# Reading a nanobody interface through its side chains

The target was a molybdopterin-dependent oxidoreductase-like protein from Antricoccus suffuscus, possibly a single domain: MYGAWQPGVTFALGELDPNFGNNPAVLTTVAGHLALVVPADTTILRDVWDVRRIDVSVSAAQPVTAAPGSLVVDNGSRTATLSAQQLASLPQQSQQVAFSAGGAPETHTEAGPTLRDVLSAAGLWPLSTTSVTAVGSDGYAAAVTPAEATLGGRPLLISLREDGQPLAQPRLITKGDIKGGRYVSNTVVLDVATKPLF

The starting binder was a nanobody: QVQLVESGGGLVQAGGSLRLSCAASGFTSDKYVTHWYRQAPGKEREWVAAIDADLGLIHYADSVKGRFTISRDNAKNTVYLQMNSLKPEDTAVYYCNVYEFLDDPYYDEYWGQGTQVTVSS

The two are predicted to dock like this:
């Protein structure tokens, strides 16, 4: 999303879709101009006033064979693999999350490092990171953005434990999502996108 | 069977130092990650530092970087937290936590009893 007087802001499609992640980013009008607002964010810095251009990107990342519990972090030119033991040595967060997947909400306790700390450990936390696509071993994928955590105030978690039990593969956790569509199970790849060089 | 015993807590004036110890016994694996957590009264438990002696990895919370040092004595199966330049906001019960890796990616989690650190102003 690009406005007339601010830098472009990247959103994951699941933030806009009420049937997928449903963390409401809302297209509306302000003084006769198209705007994107994110009322659930802790700041207004993801709000885009006078939207004039929307660029759409799609990840082509595929699952890879990796050691059990490991994550491949790839930005197209550089690849790093973090083992289960490396992930467990990162700062650990614990969150209670609730989401609905077509029935009654399910509540879980998820524990592991933040996405930020995982990217940093892989050497891939530049200011130019715009989005991350988590890809599961079965090819299921969902996108998130670092801005959701930093500007939006909703930490993104790479969970290693669920309800006190170690996971065979990490799970992406998007606390605040109403639906579980972005909770990528058995994550094997983080496909990292960066800003163009303009 | 697995036991973690914290020690080295106490009362200290601001600007002072303490060294906490986490003595471990009963592990069947030599692959484990040791964490320190702390919890002040009425607050959520806060992660402080981690050491993975097997991989040589060390991490600190931003609030303690440059003041705290985590280290390990393999011969004694003991992890230390050297706390320098202590502040009143460091007052908490400090807990040792260990992830013992059995078969990757699975691990068991253990907690010590905690040791009180009190920093007077």
């Amino acid at each position: 999303m690009y406005g007339a007087w601010q830098p472009g802001v990247t959103f994951a499609l699941g933030e806009l879709d009420p049937n997928f992640g449903n963390n409401p980013a809302v297209l509306t009008t302000v003084a006769g101009h198209l705007a994107l607002v994110v009322p659930a964010d802790t700041t207004i810095l993801r709000d885009v006033w006078d939207v004039r251009r929307i660029d759409v990107s799609v990840s082509a990342a595929q699952p890879v064979t990796a050691a059990p519990g490991s994550l491949v972090v790839d930005n197209g030119s550089r690849t790093a693999t973090l083992s289960a033991q490396q992930l467990a040595s990162l700062p650990q967060q614990s969150q209670q999350v609730a989401f609905s997947a077509g029935g009654a909400p399910e509540t879980h306790t998820e524990a592991g490092p933040t996405l930020r700390d995982v990217l940093s450990a892989a050497g891939l936390w530049p200011l130019s990171t715009t989005s991350v696509t988590a890809v599961g071993s079965d090819g299921y994928a969902a996108a998130v953005t670092p801005a959701e955590a930093t500007l939006g105030g909703r930490p993104l978690l790479i969970s290693l434990r669920e309800d006190g039990q170690p996971l065979a593969q990490p799970r992406l956790i998007t606390k605040g999502d109403i639906k579980g569509g972005r909770y990528v199970s058995n994550t094997v790849v983080l496909d990292v996108a960066t800003k163009p060089l303009f | 069977q697995v036991q973690l015993v914290e020690s080295g807590g106490g009362l200290v004036q601001a600007g002072g130092s303490l060294r906490l110890s986490c003595a471990a016994s009963g592990f069947t694996s030599d692959k484990y990650v040791t964490h320190w957590y702390r919890q002040a009264p009425g607050k959520e438990r806060e992660w402080v530092a981690a050491i993975d002696a097997d991989l040589g990895l060390i991490h600190y919370a931003d609030s303690v970087k440059g003041r705290f040092t985590i280290s390990r004595d393999n011969a004694k199966n003991t992890v230390y937290l050297q706390m320098n330049s202590l502040k009143p906001e460091d007052t908490a019960v400090y807990y040792c936590n260990v992830y013992e890796f059995l078969d990757d990616p699975y691990y068991d989690e253990y907690w010590g009893q905690g040791t009180q650190v009190t920093v007077s102003s």

The site centred on the target's helical stretch A84–S89, with neighbouring loops and the strand residue R161. Numbering runs sequentially along each chain, without an antibody scheme. All structures and binding outcomes here were computed, not measured. Each candidate carried changes to the binder and was compared with the reference, the best design up to then.

## D54N and Y106L

Put simply, D54N with Y106L was predicted to stick about as tightly as before. In CDR2, N54 kept the aspartate's hydrogen bond to target Q85, while in CDR3, L106 lost the tyrosine's packing against target A168. Neither change was kept.

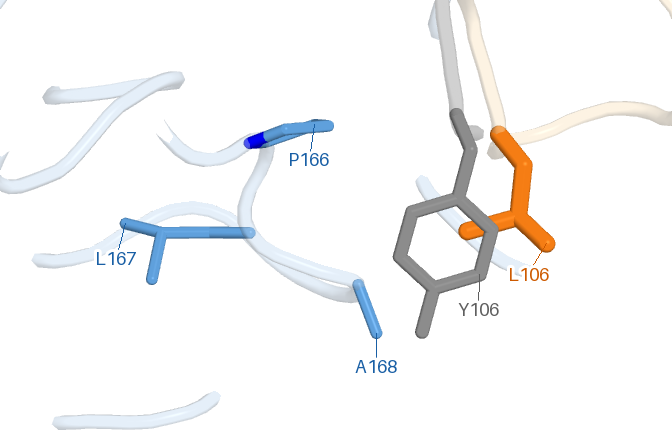
Y106L beside target P166, L167 and A168, with the old side chain gray, the new one orange and target residues blue. Throughout, dashed lines are the polar contacts of just the one model drawn; some don't hold up in repeat predictions, and the text doesn't count them.

## D52S and H59T

This variant's predicted grip was far looser, and its placement uncertain. In the reference's CDR2, D52 hydrogen-bonded to target Q85 and H59 lay against target L90 and P91. The smaller replacements may have fallen short, though neither could be blamed individually.

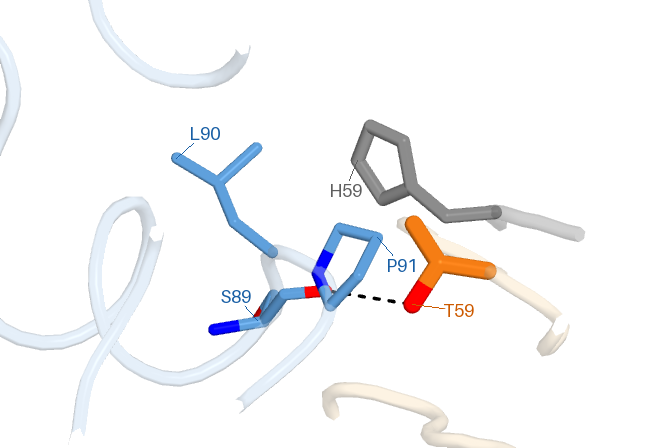
H59T beside target S89, L90 and P91.

## D52E, Y99E and F101N

For these three changes, the model expected binding to fall sharply and found no reliable pose. Besides lengthening the binder side chain that met target Q85 at position 52, they put polar groups in place of CDR3 rings covering target A84, Q85, A88 and Q92, plausibly sacrificing hydrophobic packing.

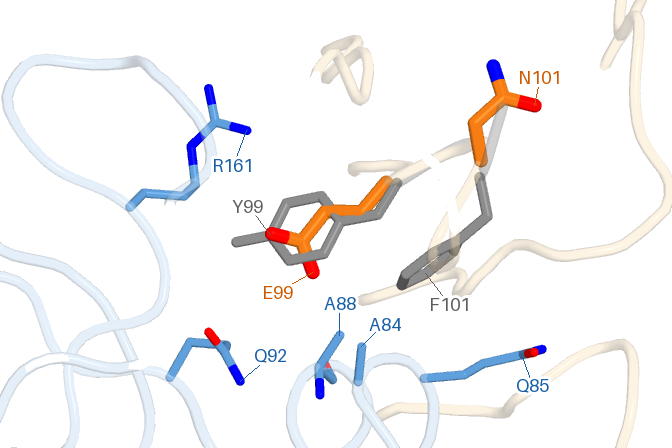
Y99E and F101N, overlaid on the earlier pose, near target A84, Q85, A88, Q92 and R161.

## D52N, A53L and D104E

The predicted effect of this trio was stronger binding. Binder N52 hydrogen-bonded to target S89 as well as Q85, perhaps because an amide can both donate and accept. L53 made no lasting contact, while E104 brushed target S83–Q85 in addition to P68. Credit could not be divided, and all three entered the reference.

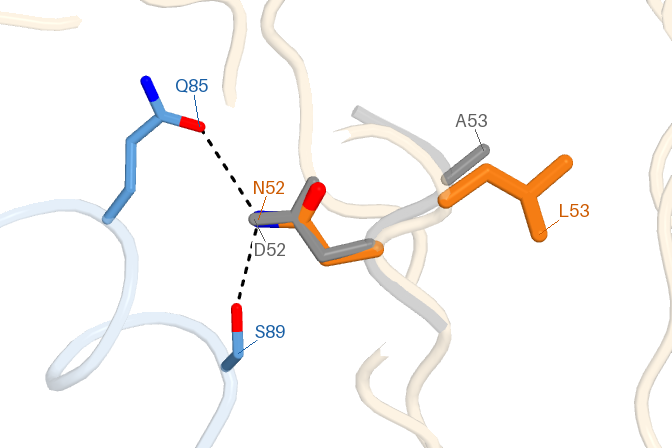
D52N and A53L near target Q85 and S89.

## H59K, E104Q and Y106W

These changes were predicted to make the binder stick much less tightly, with no trustworthy pose. They put a flexible, charged lysine where histidine had met target L90 and P91, neutralised position 104 and enlarged the ring near target A168. Any could have been responsible.

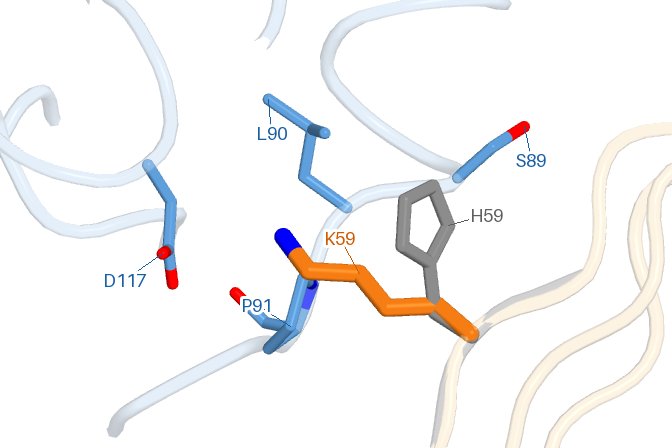
H59K, overlaid on the earlier pose, near target S89, L90, P91 and D117.

## L55T

The L55T variant's modelled grip was far looser, and its position doubtful. The CDR2 leucine had rested against target Q85 and Q86. Shorter, more polar threonine probably could not cover the hydrocarbon portions of those glutamines.

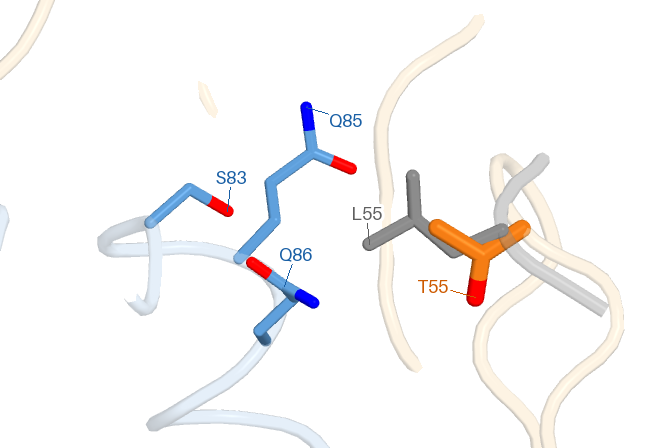
L55T, overlaid on the earlier pose, beside target S83, Q85 and Q86.

## P105V

For P105V, the model expected binding to drop steeply and could not settle on a pose. The proline had nestled against target P68, G69 and A168. Valine is also small and nonpolar, so the loss suggested that proline's ring shape or its restraint on CDR3 mattered.

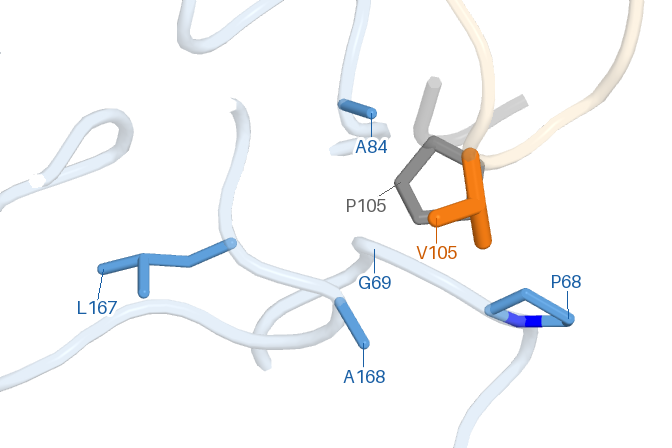
P105V among target P68, G69, A84, L167 and A168.

## A50R, E104Y and E109D

The expected effect here was much weaker binding, with no dependable pose. Arginine added bulk where CDR2's A50 had grazed target S89, tyrosine replaced the lightly contacting E104, and aspartate shortened the side chain that formed a salt bridge with target R161. Crowding and lost reach were both possible causes.

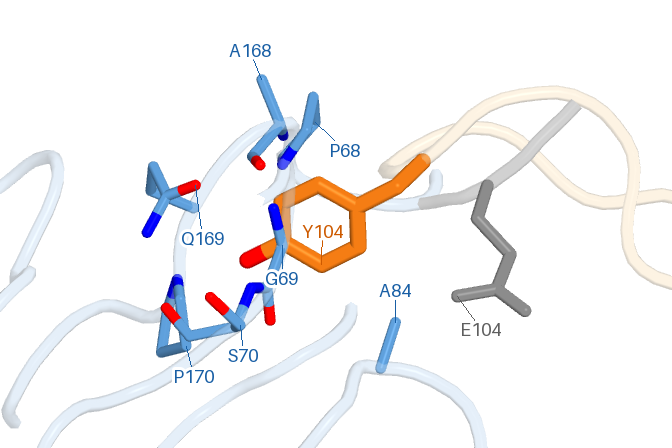
E104Y, overlaid on the earlier pose, near target P68, G69, A84 and A168.

## F101D

Put simply, F101D was predicted to make the binder stick far less tightly, leaving its placement unclear. The phenylalanine had covered target A84, Q85 and A88. A charged carboxylate is costly to bury against alanine methyl groups, which offered a likely explanation.

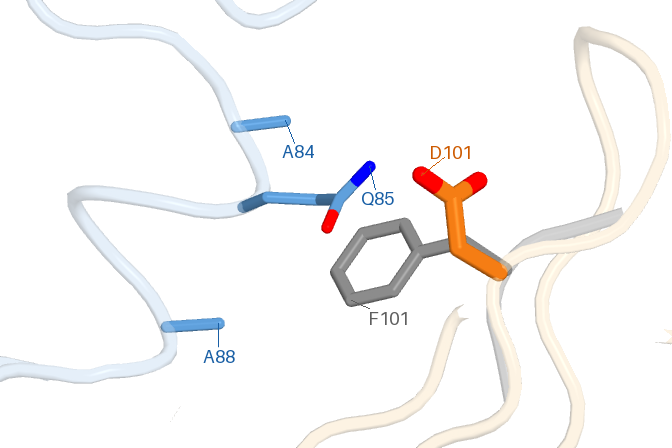
F101D, overlaid on the earlier pose, beside target A84, Q85 and A88.

## D54E and Y107F

This variant's computed grip was tighter than before. Binder position 54 still only skimmed target Q85, and F107 in CDR3 lay against target R161 and P166 as the tyrosine had. These contacts did not explain the gain. Both changes were carried forward.

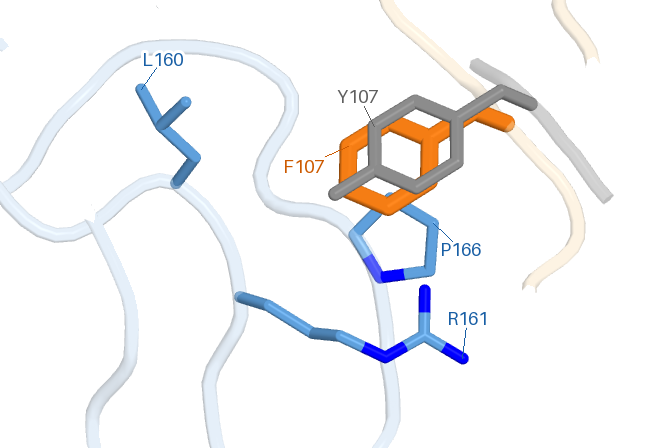
Y107F beside target L160, R161 and P166.

## E104Y

For E104Y alone, the model expected binding to fall greatly, with no convincing pose. In the current reference, E104 packed against target A84 and hydrogen-bonded to the backbone of Q85. A bulky ring probably could not reproduce that arrangement at the start of the helix.

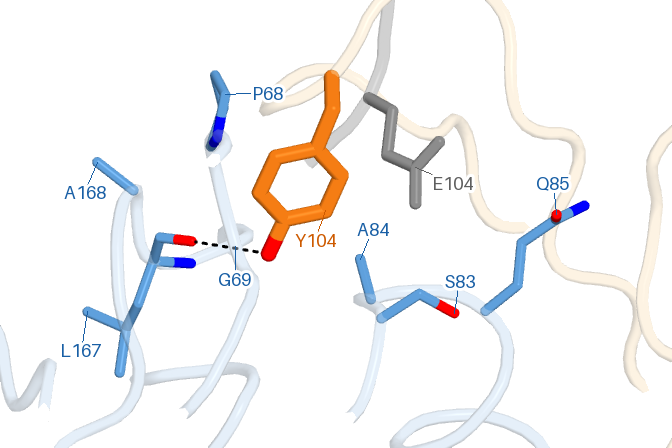
E104Y near target P68, S83, A84 and Q85.

## L57V

The predicted effect of L57V was weaker binding. The CDR2 leucine had packed against target Q86 and S89, whereas valine merely grazed S89. The bond from binder N52 to target Q85 and the packing of E104 against A84 also disappeared, suggesting that leucine's reach helped seat the binder.

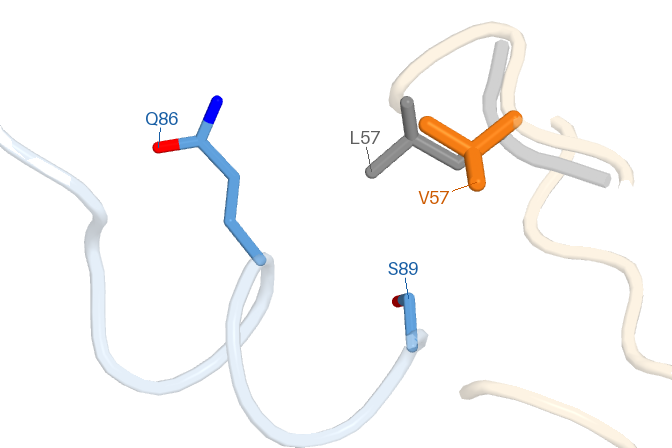
L57V beside target Q86 and S89.

## Y99L

Put simply, Y99L was predicted to make the binder stick more tightly. The tyrosine had contacted target A88, while leucine lay against target R161 instead. A compact nonpolar side chain may have suited the arginine's hydrocarbon stem. This candidate became the reference.

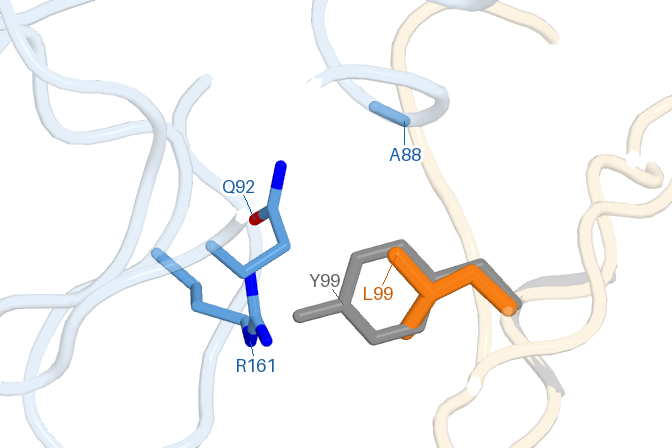
Y99L near target A88, Q92 and R161.

## F107S

The F107S variant's predicted grip was about the same as before. Serine gave up the ring's packing against target L160, R161 and P166 but hydrogen-bonded to R161, including through backbone. Binder N52 lost its bond to target Q85. Gains and losses apparently balanced, and the reference kept F107.

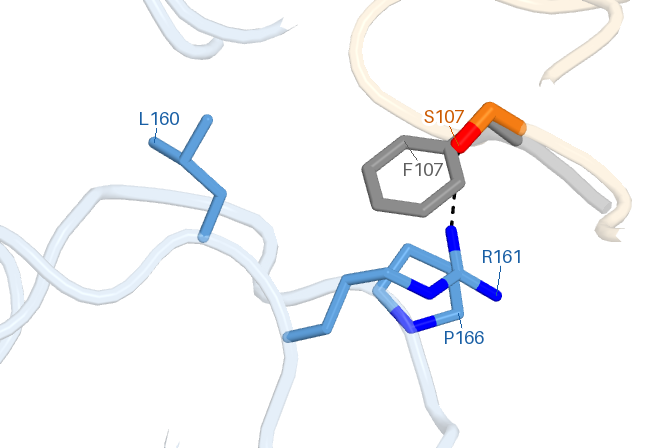
F107S beside target L160, R161 and P166.

## L99Q

For L99Q, the model expected binding to fall markedly. Glutamine lost the leucine's contact with target R161 and gained no stable replacement. Binder H35, N52 and E104 also lost contacts with target Q92, S89 and A84, respectively, suggesting that nonpolar packing at 99 helped hold the wider interface together.

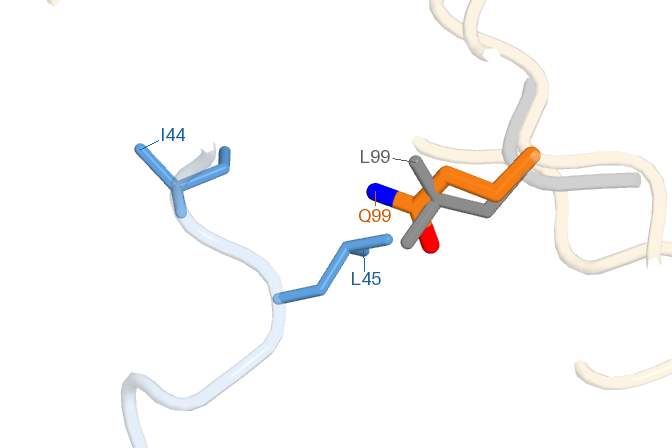
L99Q, with the old binder overlaid on the new pose, shown with target I44 and L45.

## The best design and what the target favored

The best design was the Y99L candidate, combining D52N, A53L, D54E, Y99L, D104E and Y107F: QVQLVESGGGLVQAGGSLRLSCAASGFTSDKYVTHWYRQAPGKEREWVAAINLELGLIHYADSVKGRFTISRDNAKNTVYLQMNSLKPEDTAVYYCNVLEFLDEPYFDEYWGQGTQVTVSS

It was predicted to bind far better than the start, with a confidently modelled interface.

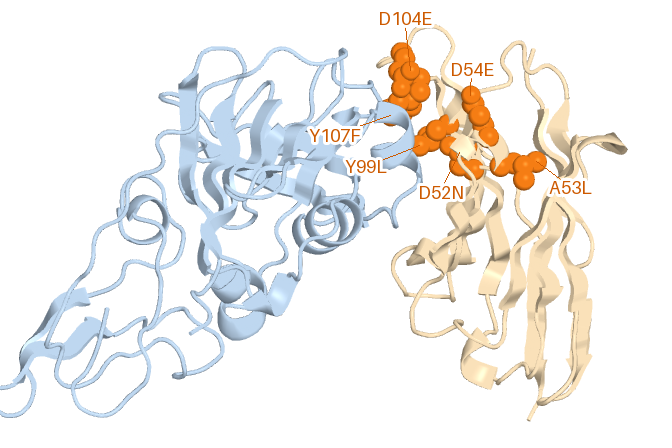
The final complex, with the target pale blue, the binder pale orange and the changed side chains as orange spheres.

The predictions favored nonpolar cover for the target helix, from binder L55, L57 and F101, along with P105 against the adjoining loops and L99 against target R161. Hydrogen bonds from binder N52, E104 and H35 secured the helix. Binder W47 and H59 flanked target P91, and E109 paired with target R161, although these were never tested singly.

Binder positions 54, 106 and 107 appeared more tolerant, with 107 accepting either a ring or a small hydrogen-bonding group. The predictions argued against shortening the leucines at 55 and 57, replacing P105, putting tyrosine at 104, or placing glutamine at 99 or aspartate at 101, where this target favored hydrophobic side chains.